Nanobody variants against a bacterial glutathione S-transferase

A tryptophan on a β-strand is the most distinctive residue of the site considered here, a patch of strands and loops on a bacterial glutathione S-transferase. The binder is a nanobody (VHH). All structures and binding effects described below are computed predictions, not measurements.

Target sequence: MLLRIASRDEWARDREAGAIPLDPDGFVHCSDPGTVHLPANRVFPGRHDLVLLVIDPEGLPVLWEPGDGDETGPWFPHVYGPVPADAVVAVQEFTPDTDGVFRPPPVL

Starting nanobody: QLQLVESGGGLVQAGGSLRLSCTASGSTSLQGWFRQGPGKEREFVAVITVSSSNTYYVDSVKGRFTISRDNAKNTLYLQMNSLKSEDTAVYYCAAAAESNPKRTYWGKGTRVTVSS

Modelled complex:
């Protein structure tokens, strides 16, 4: 399973359009459950409007690449094509803890 | 360790054609072509999923480039037609190994220069 961080509004638009489009850098950014809190804290600090899109990767063009080019750090799944809305099998709330920090989701 | 070896780069005039090859040393689940032009970051060109043969292309090459595989030779191809000067780049083969799908392996690249 892959996880995509999105705002509720962004997911509403993408669901209506039928697919998650590529991000500006040329792929769809995703994470696994053990690492999703890292981009959440780096890119979306303190946001309370986020969800996790749970994606079935079957048939998707996924390449795993190092975050920030650091091969010794965590690797992240990059999807090199639009993700069909039907590939999203669940949507979960994703909010920071009371200290303002996102942590790995408890159930996945 | 998965090894990838590209070949087929060269100098070609605008409007011409070129075919790149990439031979993998082991089984792959996904393969693709990326490129890096002068002074630019590496960008996605095309991918193919090995099991389903699904393909996806960056918009700028759709209708001109075709990605394909020869499974018997464990070889990935990129047929490049109607080449433009903006296609000038070092082209890299990338793959996910079946045995280690959370790791991407890269070739050393093959240079394509499109002259006007």
């Amino acid at each position: 399973m892959l996880l995509r961080i999105a705002s509720r509004d962004e997911w509403a638009r993408d669901r209506e359009a039928g697919a998650i489009p590529l991000d500006p850098d040329g792929f769809v950014h995703c994470s696994d459950p053990g690492t999703v809190h890292l981009p959440a804290n780096r890119v979306f600090p303190g946001r309370h409007d986020l969800v996790l899109l749970v994606i079935d990767p079957e048939g998707l063009p996924v390449l795993w690449e190092p975050g920030d080019g650091d091969e010794t750090g965590p690797w992240f799944p990059h999807v090199y094509g639009p993700v069909p809305a039907d590939a999203v099998v669940a949507v979960q709330e994703f909010t920071p803890d009371t200290d303002g920090v996102f942590r790995p989701p408890p159930v996945l | 360790q998965l090894q990838l070896v590209e070949s087929g780069g060269g100098l070609v005039q605008a409007g011409g054609s070129l075919r790149l090859s990439c031979t993998a040393s082991g089984s792959t689940s996904l393969q693709g072509w990326f490129r890096q032009g002068p002074g630019k970051e590496r960008e996605f060109v095309a991918v193919i999923t090995v099991s389903s043969s699904n393909t996806y292309y960056v918009d700028s090459v759709k209708g001109r480039f075709t990605i394909s595989r020869d499974n018997a030779k464990n070889t990935l191809y990129l047929q490049m037609n109607s080449l433009k000067s903006e296609d000038t780049a070092v082209y890299y083969c990338a793959a996910a190994a079946e045995s280690n799908p959370k790791r991407t392996y890269w070739g050393k690249g093959t240079r394509v220069t499109v002259s006007s």

Numbering is sequential along each chain and follows no antibody convention. In the starting model, the nanobody's CDR3 loop meets that tryptophan, target Trp64. Binder Lys102 lies against it, Arg103 rests on target Trp75, and Thr104 hydrogen-bonds to the Trp64 backbone while touching target Leu63. Binder Leu30, Phe34, Phe44, Val47 and Thr49 cover a largely hydrophobic patch formed by target Pro61, Leu63 and Tyr80. Binder Tyr56 extends across target Leu22, Tyr80, Gly81 and Pro82. Each candidate is made from, and compared with, the best design so far, called the parent sequence.

Candidate 1 combines T49V, K102H and T104Y and is a far poorer predicted binder. The changes affect the binder's contacts with target Pro61, Leu63 and Trp64, including the backbone hydrogen bond. No reliable binding arrangement emerges, so the loss cannot be traced to any one of them.

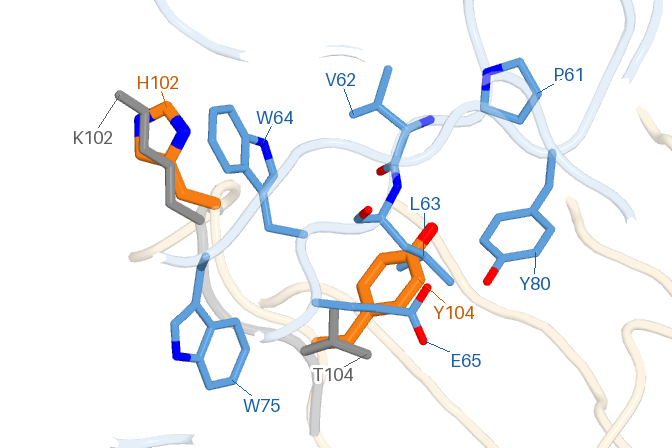
T104Y and K102H are overlaid on the parent's pose near target Leu63, Trp64 and Trp75, with old side chains gray, new ones orange and target residues blue. Only one of the repeated predictions is pictured each time, with dashes for its possible hydrogen bonds; the text goes by what most predictions agree on, which may be fewer bonds.

Candidate 2 carries P101S, K102Q and R103K, and the predicted effect is strongly negative. This stretch of CDR3 loses a rigid proline and a positive charge, and the side chains facing target Trp64 and Trp75 are both replaced. The complex is too uncertain to show which matters most.

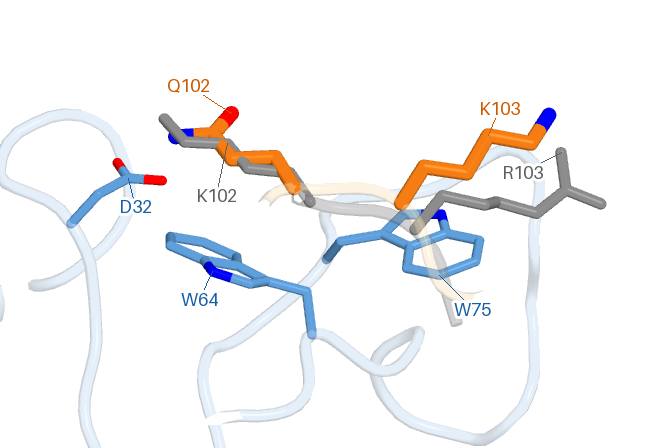
K102Q and R103K are shown with target Asp32, Trp64 and Trp75.

Candidate 3, with A96G and R103N, is predicted to weaken binding. Binder position 96 only grazes target Leu63 either way, while the short Asn103 gives up most of arginine's contact with target Trp75, a plausible cause of the loss. A new hydrogen bond from the binder's Pro101 backbone to target Trp64 and a salt bridge from binder Lys102 to target Asp32 do not compensate.

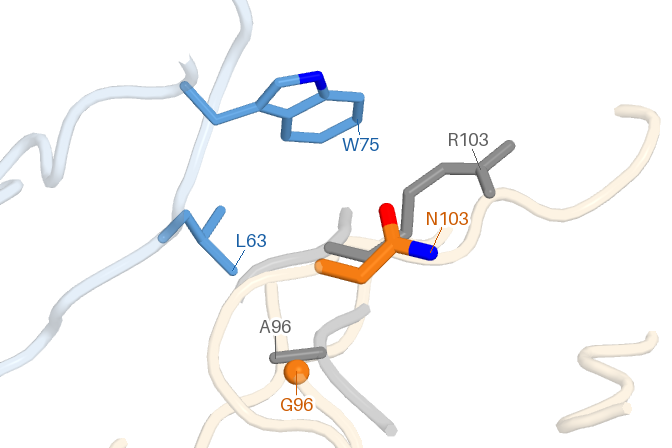
R103N and A96G appear beside target Leu63 and Trp75.

Candidate 4 makes the single change T104I and gives a large predicted loss. Isoleucine keeps threonine's branched shape but is bulkier and has no hydroxyl to offer the backbone of target Trp64. Loss of that hydrogen bond is the likely explanation, although the variant cannot be placed on the target with confidence.

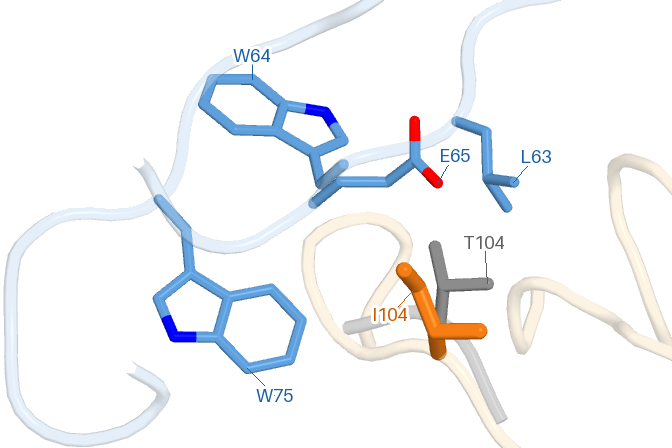
T104I is shown among target Leu63, Trp64, Glu65 and Trp75.

In candidate 5, Y56V and T104W are predicted to weaken binding greatly. Valine is probably too small to cover tyrosine's footprint around target Tyr80, and tryptophan puts a large ring where threonine bonded to the target strand. Either could be responsible, and there is no dependable model of the new contacts.

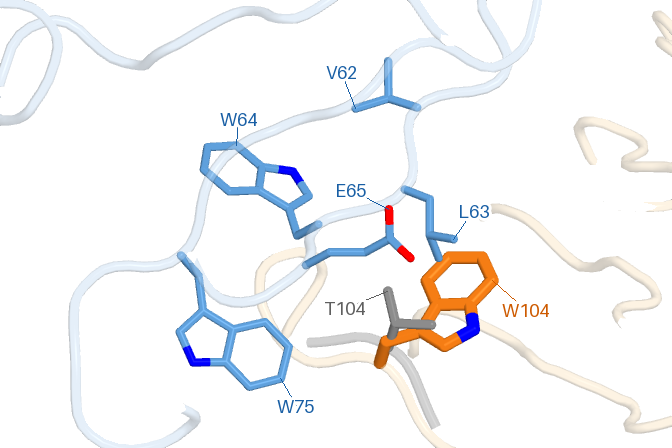
T104W is drawn with target Val62, Leu63, Trp64, Glu65 and Trp75.

Candidate 6, T49Y, is a poorer predicted binder. In CDR2, the compact threonine sits against target Pro61, whereas the longer tyrosine lies on target Gly59 instead. Binder Thr104 also loses contact with target Leu63, suggesting that the ring shifts the wider fit.

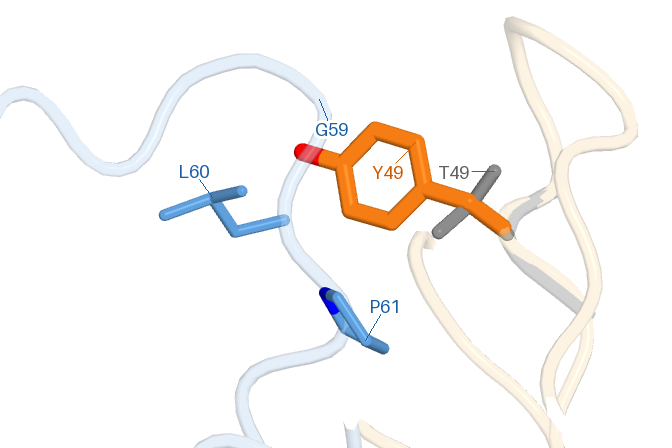
T49Y is shown beside target Gly59, Leu60 and Pro61.

Candidate 7 introduces P101I and leaves predicted binding about the same. Both side chains merely brush target Trp64, so the added hydrophobic surface apparently has little to work with. The change is not carried forward.

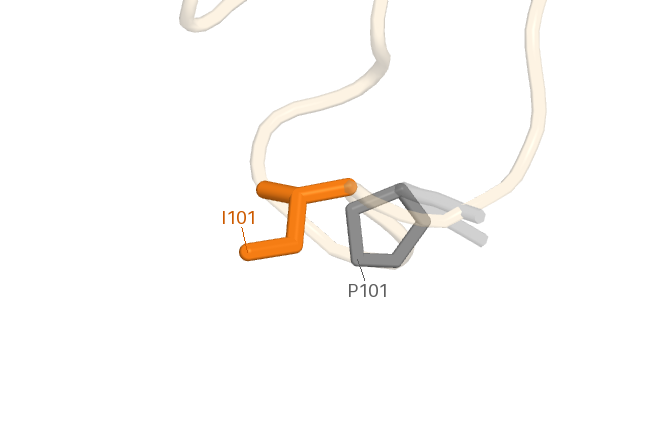
P101I is shown alone, with no target residue near enough to draw.

For candidate 8, which pairs N54T with T104V, the predicted effect is strongly negative. No trustworthy complex is obtained. Binder Asn54 has only a glancing contact with target Gly59 in the parent sequence, while valine nearly matches Thr104 in shape but lacks its hydroxyl. The result fits a need for the hydrogen bond to target Trp64, although N54T may contribute.

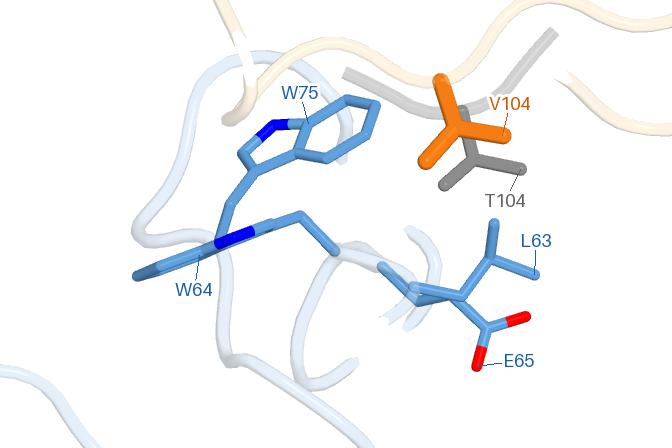
T104V appears with target Leu63, Trp64, Glu65 and Trp75.

A large predicted loss follows K102F in candidate 9. A rigid, uncharged ring replaces the flexible, positive lysine that lay against target Trp64, near the acidic target Asp32. The binding geometry becomes uncertain, and aromatic character alone seems a poor substitute for lysine here.

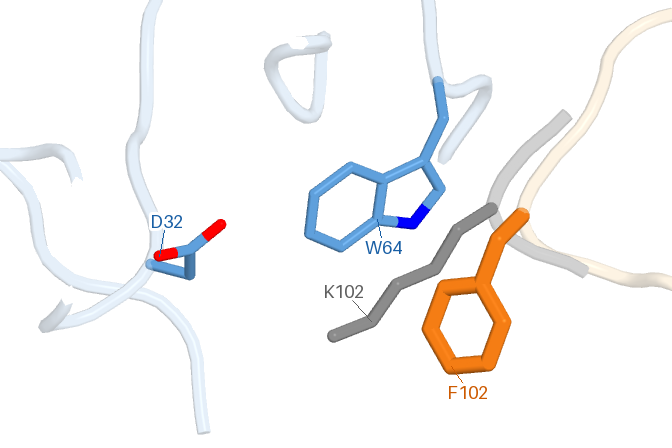
K102F is shown near target Asp32 and Trp64.

Candidate 10 combines K102F with R103V and is predicted to weaken binding. Binder Phe102 does rest on target Trp64 in this model, but the short Val103 scarcely reaches target Trp75. The contacts do not explain why the pair costs less than K102F alone.

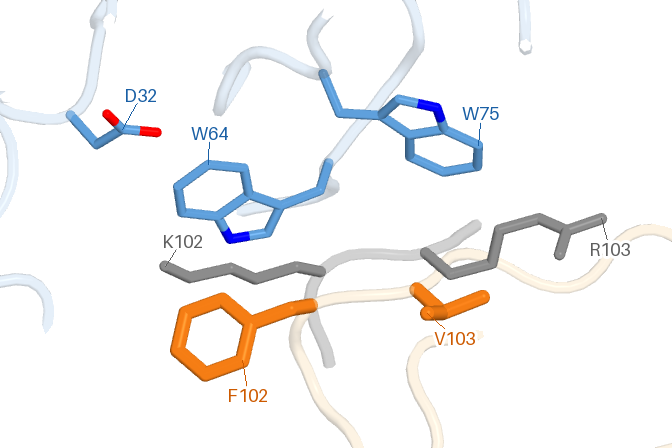
K102F and R103V are drawn with target Asp32, Trp64 and Trp75.

Candidate 11 carries Q31M and K102R and is a better predicted binder. Binder Arg102 stays against target Trp64 and adds a salt bridge to target Asp32, a dual role suited to its long chain and flat, charged tip. Binder position 31 has no stable target contact before or after. Elsewhere, binder Val47 leaves target Pro61 and binder Thr104 leaves target Leu63. The salt bridge may account for the gain, but an indirect effect of Met31 is also possible. Both changes enter the parent sequence.

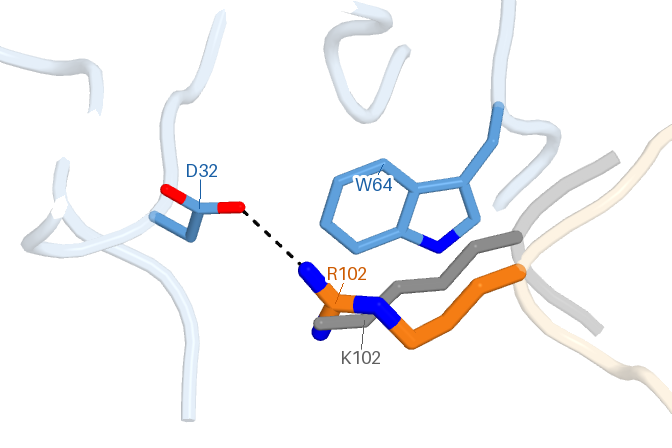
K102R is shown beside target Asp32 and Trp64.

In candidate 12, R102S has a negative predicted effect. Serine still contacts target Trp64 but is short and neutral, and the salt bridge to target Asp32 disappears. This single change supports a role for the charge pair.

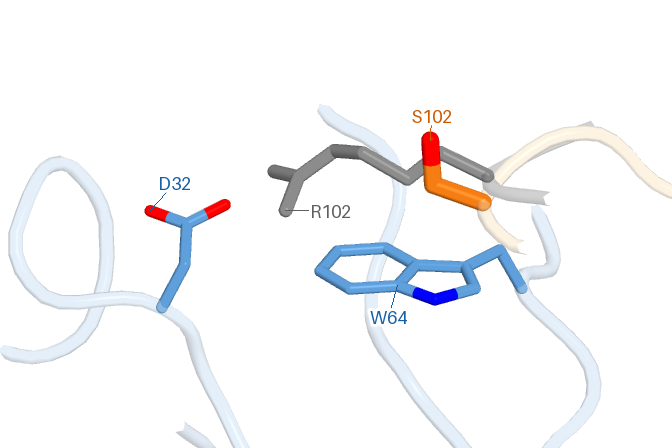
R102S appears with target Asp32 and Trp64.

Candidate 13, Y56F, makes no appreciable difference to predicted binding. Without its hydroxyl, the ring stays on target Gly81 and Pro82 but leaves target Pro61 and Tyr80, while binder Val47 regains Pro61. The hydroxyl seems dispensable, though the parent sequence keeps tyrosine.

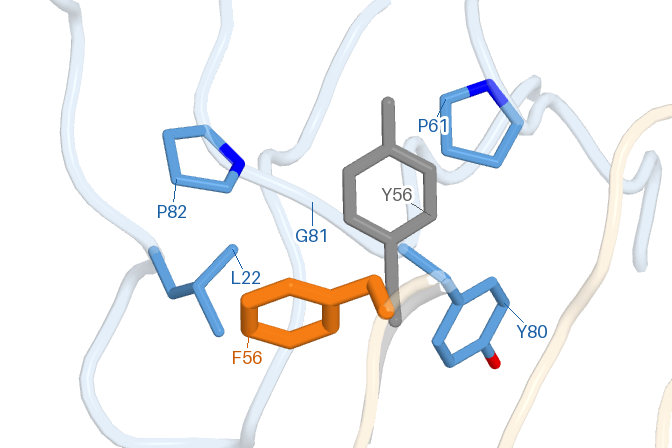
Y56F is shown among target Leu22, Pro61, Tyr80, Gly81 and Pro82.

Candidate 14 combines L30V, V47L and R103M for a predicted gain. In CDR1, Val30 keeps target Pro61 and Leu63 but releases target Val62. Binder Leu47 reaches Pro61 and Leu63 as well as target Tyr80, and binder Tyr56 loses target Pro82. Binder Met103 lies on target Trp75 as arginine did, suggesting that reach matters more than charge there. No change can be credited individually, and all three pass into the parent sequence.

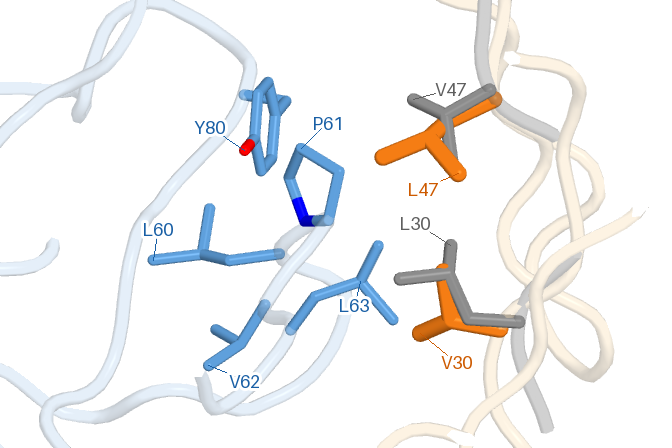
L30V and V47L are drawn with target Leu60, Pro61, Val62, Leu63 and Tyr80.

Candidate 15 reverses one of these with L47V and is predicted to strengthen binding. Valine gives up target Leu63 but retains Pro61 and Tyr80. Binder Asn54 now hydrogen-bonds to the backbone of target Gly59, and binder Tyr56 trades target Pro61 for Leu22 and Tyr80. The smaller side chain may let its neighbors settle more closely, and the preceding gain probably came from L30V, R103M or both. This candidate becomes the parent sequence.

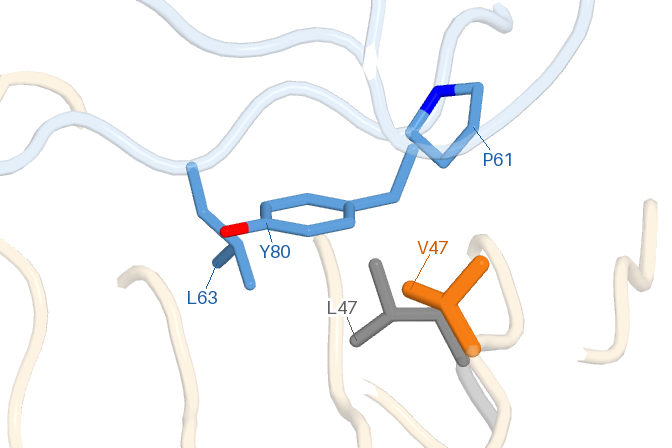
L47V is shown with target Pro61, Leu63 and Tyr80.

The predicted effect of R102K in candidate 16 is roughly neutral. In this background, lysine makes both the salt bridge to target Asp32 and the contact with target Trp64. Either long, positive side chain appears to serve, which cautions against crediting arginine alone for candidate 11. The parent sequence retains Arg102.

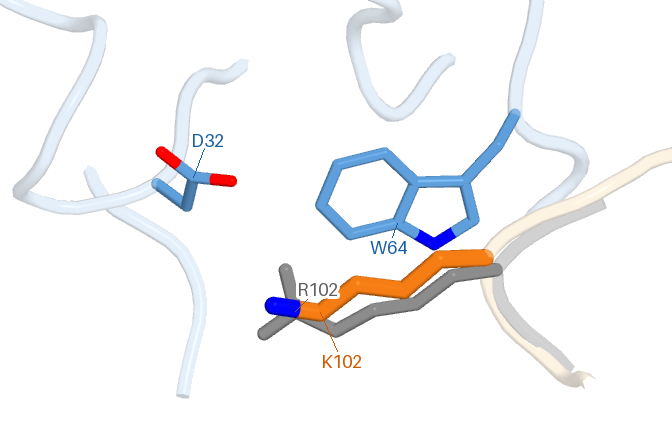
R102K is drawn beside target Asp32 and Trp64.

Candidate 17, with A94F, P101W and R102I, is a much poorer predicted binder. Isoleucine cannot form the salt bridge to target Asp32. Large rings also replace binder Ala94, which has no lasting target contact, and Pro101, which only skims target Trp64. They might distort CDR3, but the modelled complex is too unreliable to separate these causes.

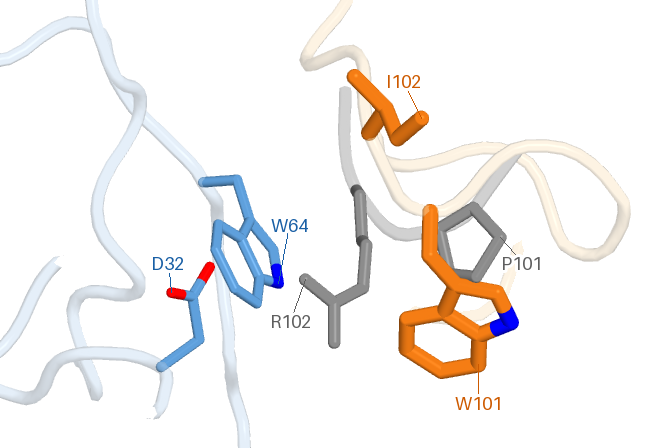
P101W and R102I are overlaid on the parent's pose near target Asp32 and Trp64.

Candidate 18 introduces P101G, with essentially no predicted gain or loss, and is not retained. Glycine, like proline, makes only marginal contact with target Trp64. Together with P101I, this suggests that the loop does not depend on proline's rigidity.

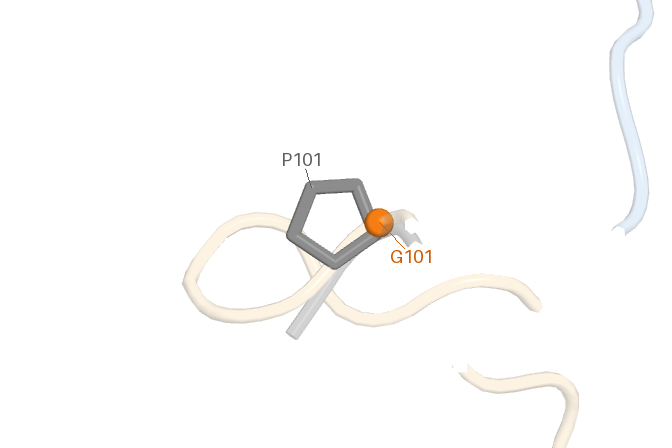
P101G is shown with no target residue close enough to include.

The best design overall is candidate 15, which differs from the start by L30V, Q31M, K102R and R103M. It is a far better predicted binder than the starting nanobody, and its interface is modelled with confidence.

Final nanobody: QLQLVESGGGLVQAGGSLRLSCTASGSTSVMGWFRQGPGKEREFVAVITVSSSNTYYVDSVKGRFTISRDNAKNTLYLQMNSLKSEDTAVYYCAAAAESNPRMTYWGKGTRVTVSS

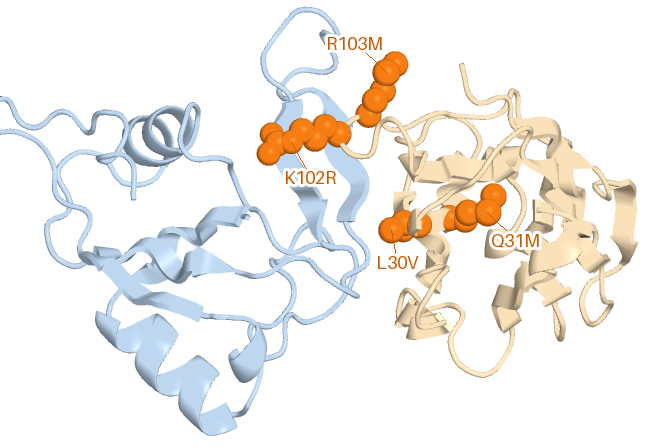
The whole final complex is shown with the target pale blue, the binder pale orange and the side chains that differ from the start as orange spheres.

Against this target, the predictions favor three adjacent CDR3 side chains with distinct roles. Binder position 102 suits arginine or lysine, able to lie on target Trp64 while pairing with Asp32. Position 103 suits a long side chain, such as methionine or arginine, that reaches target Trp75. Position 104 is best left as threonine, hydrogen-bonded to the Trp64 backbone, since every candidate replacing it shows a large predicted loss. Position 101, by contrast, tolerates both isoleucine and glycine.

Over target Pro61, Leu63 and Tyr80, the favored design uses compact binder residues, Val30, Val47 and Thr49, alongside Phe34 and Phe44, which are never varied. An aromatic ring at binder position 56 covers the target loop around Gly81, and binder Asn54 bonds to the backbone of target Gly59. The predictions argue against extra bulk at binder positions 47 and 49, uncharged residues at 102, short side chains at 103, and hydrophobic or aromatic replacements for Thr104.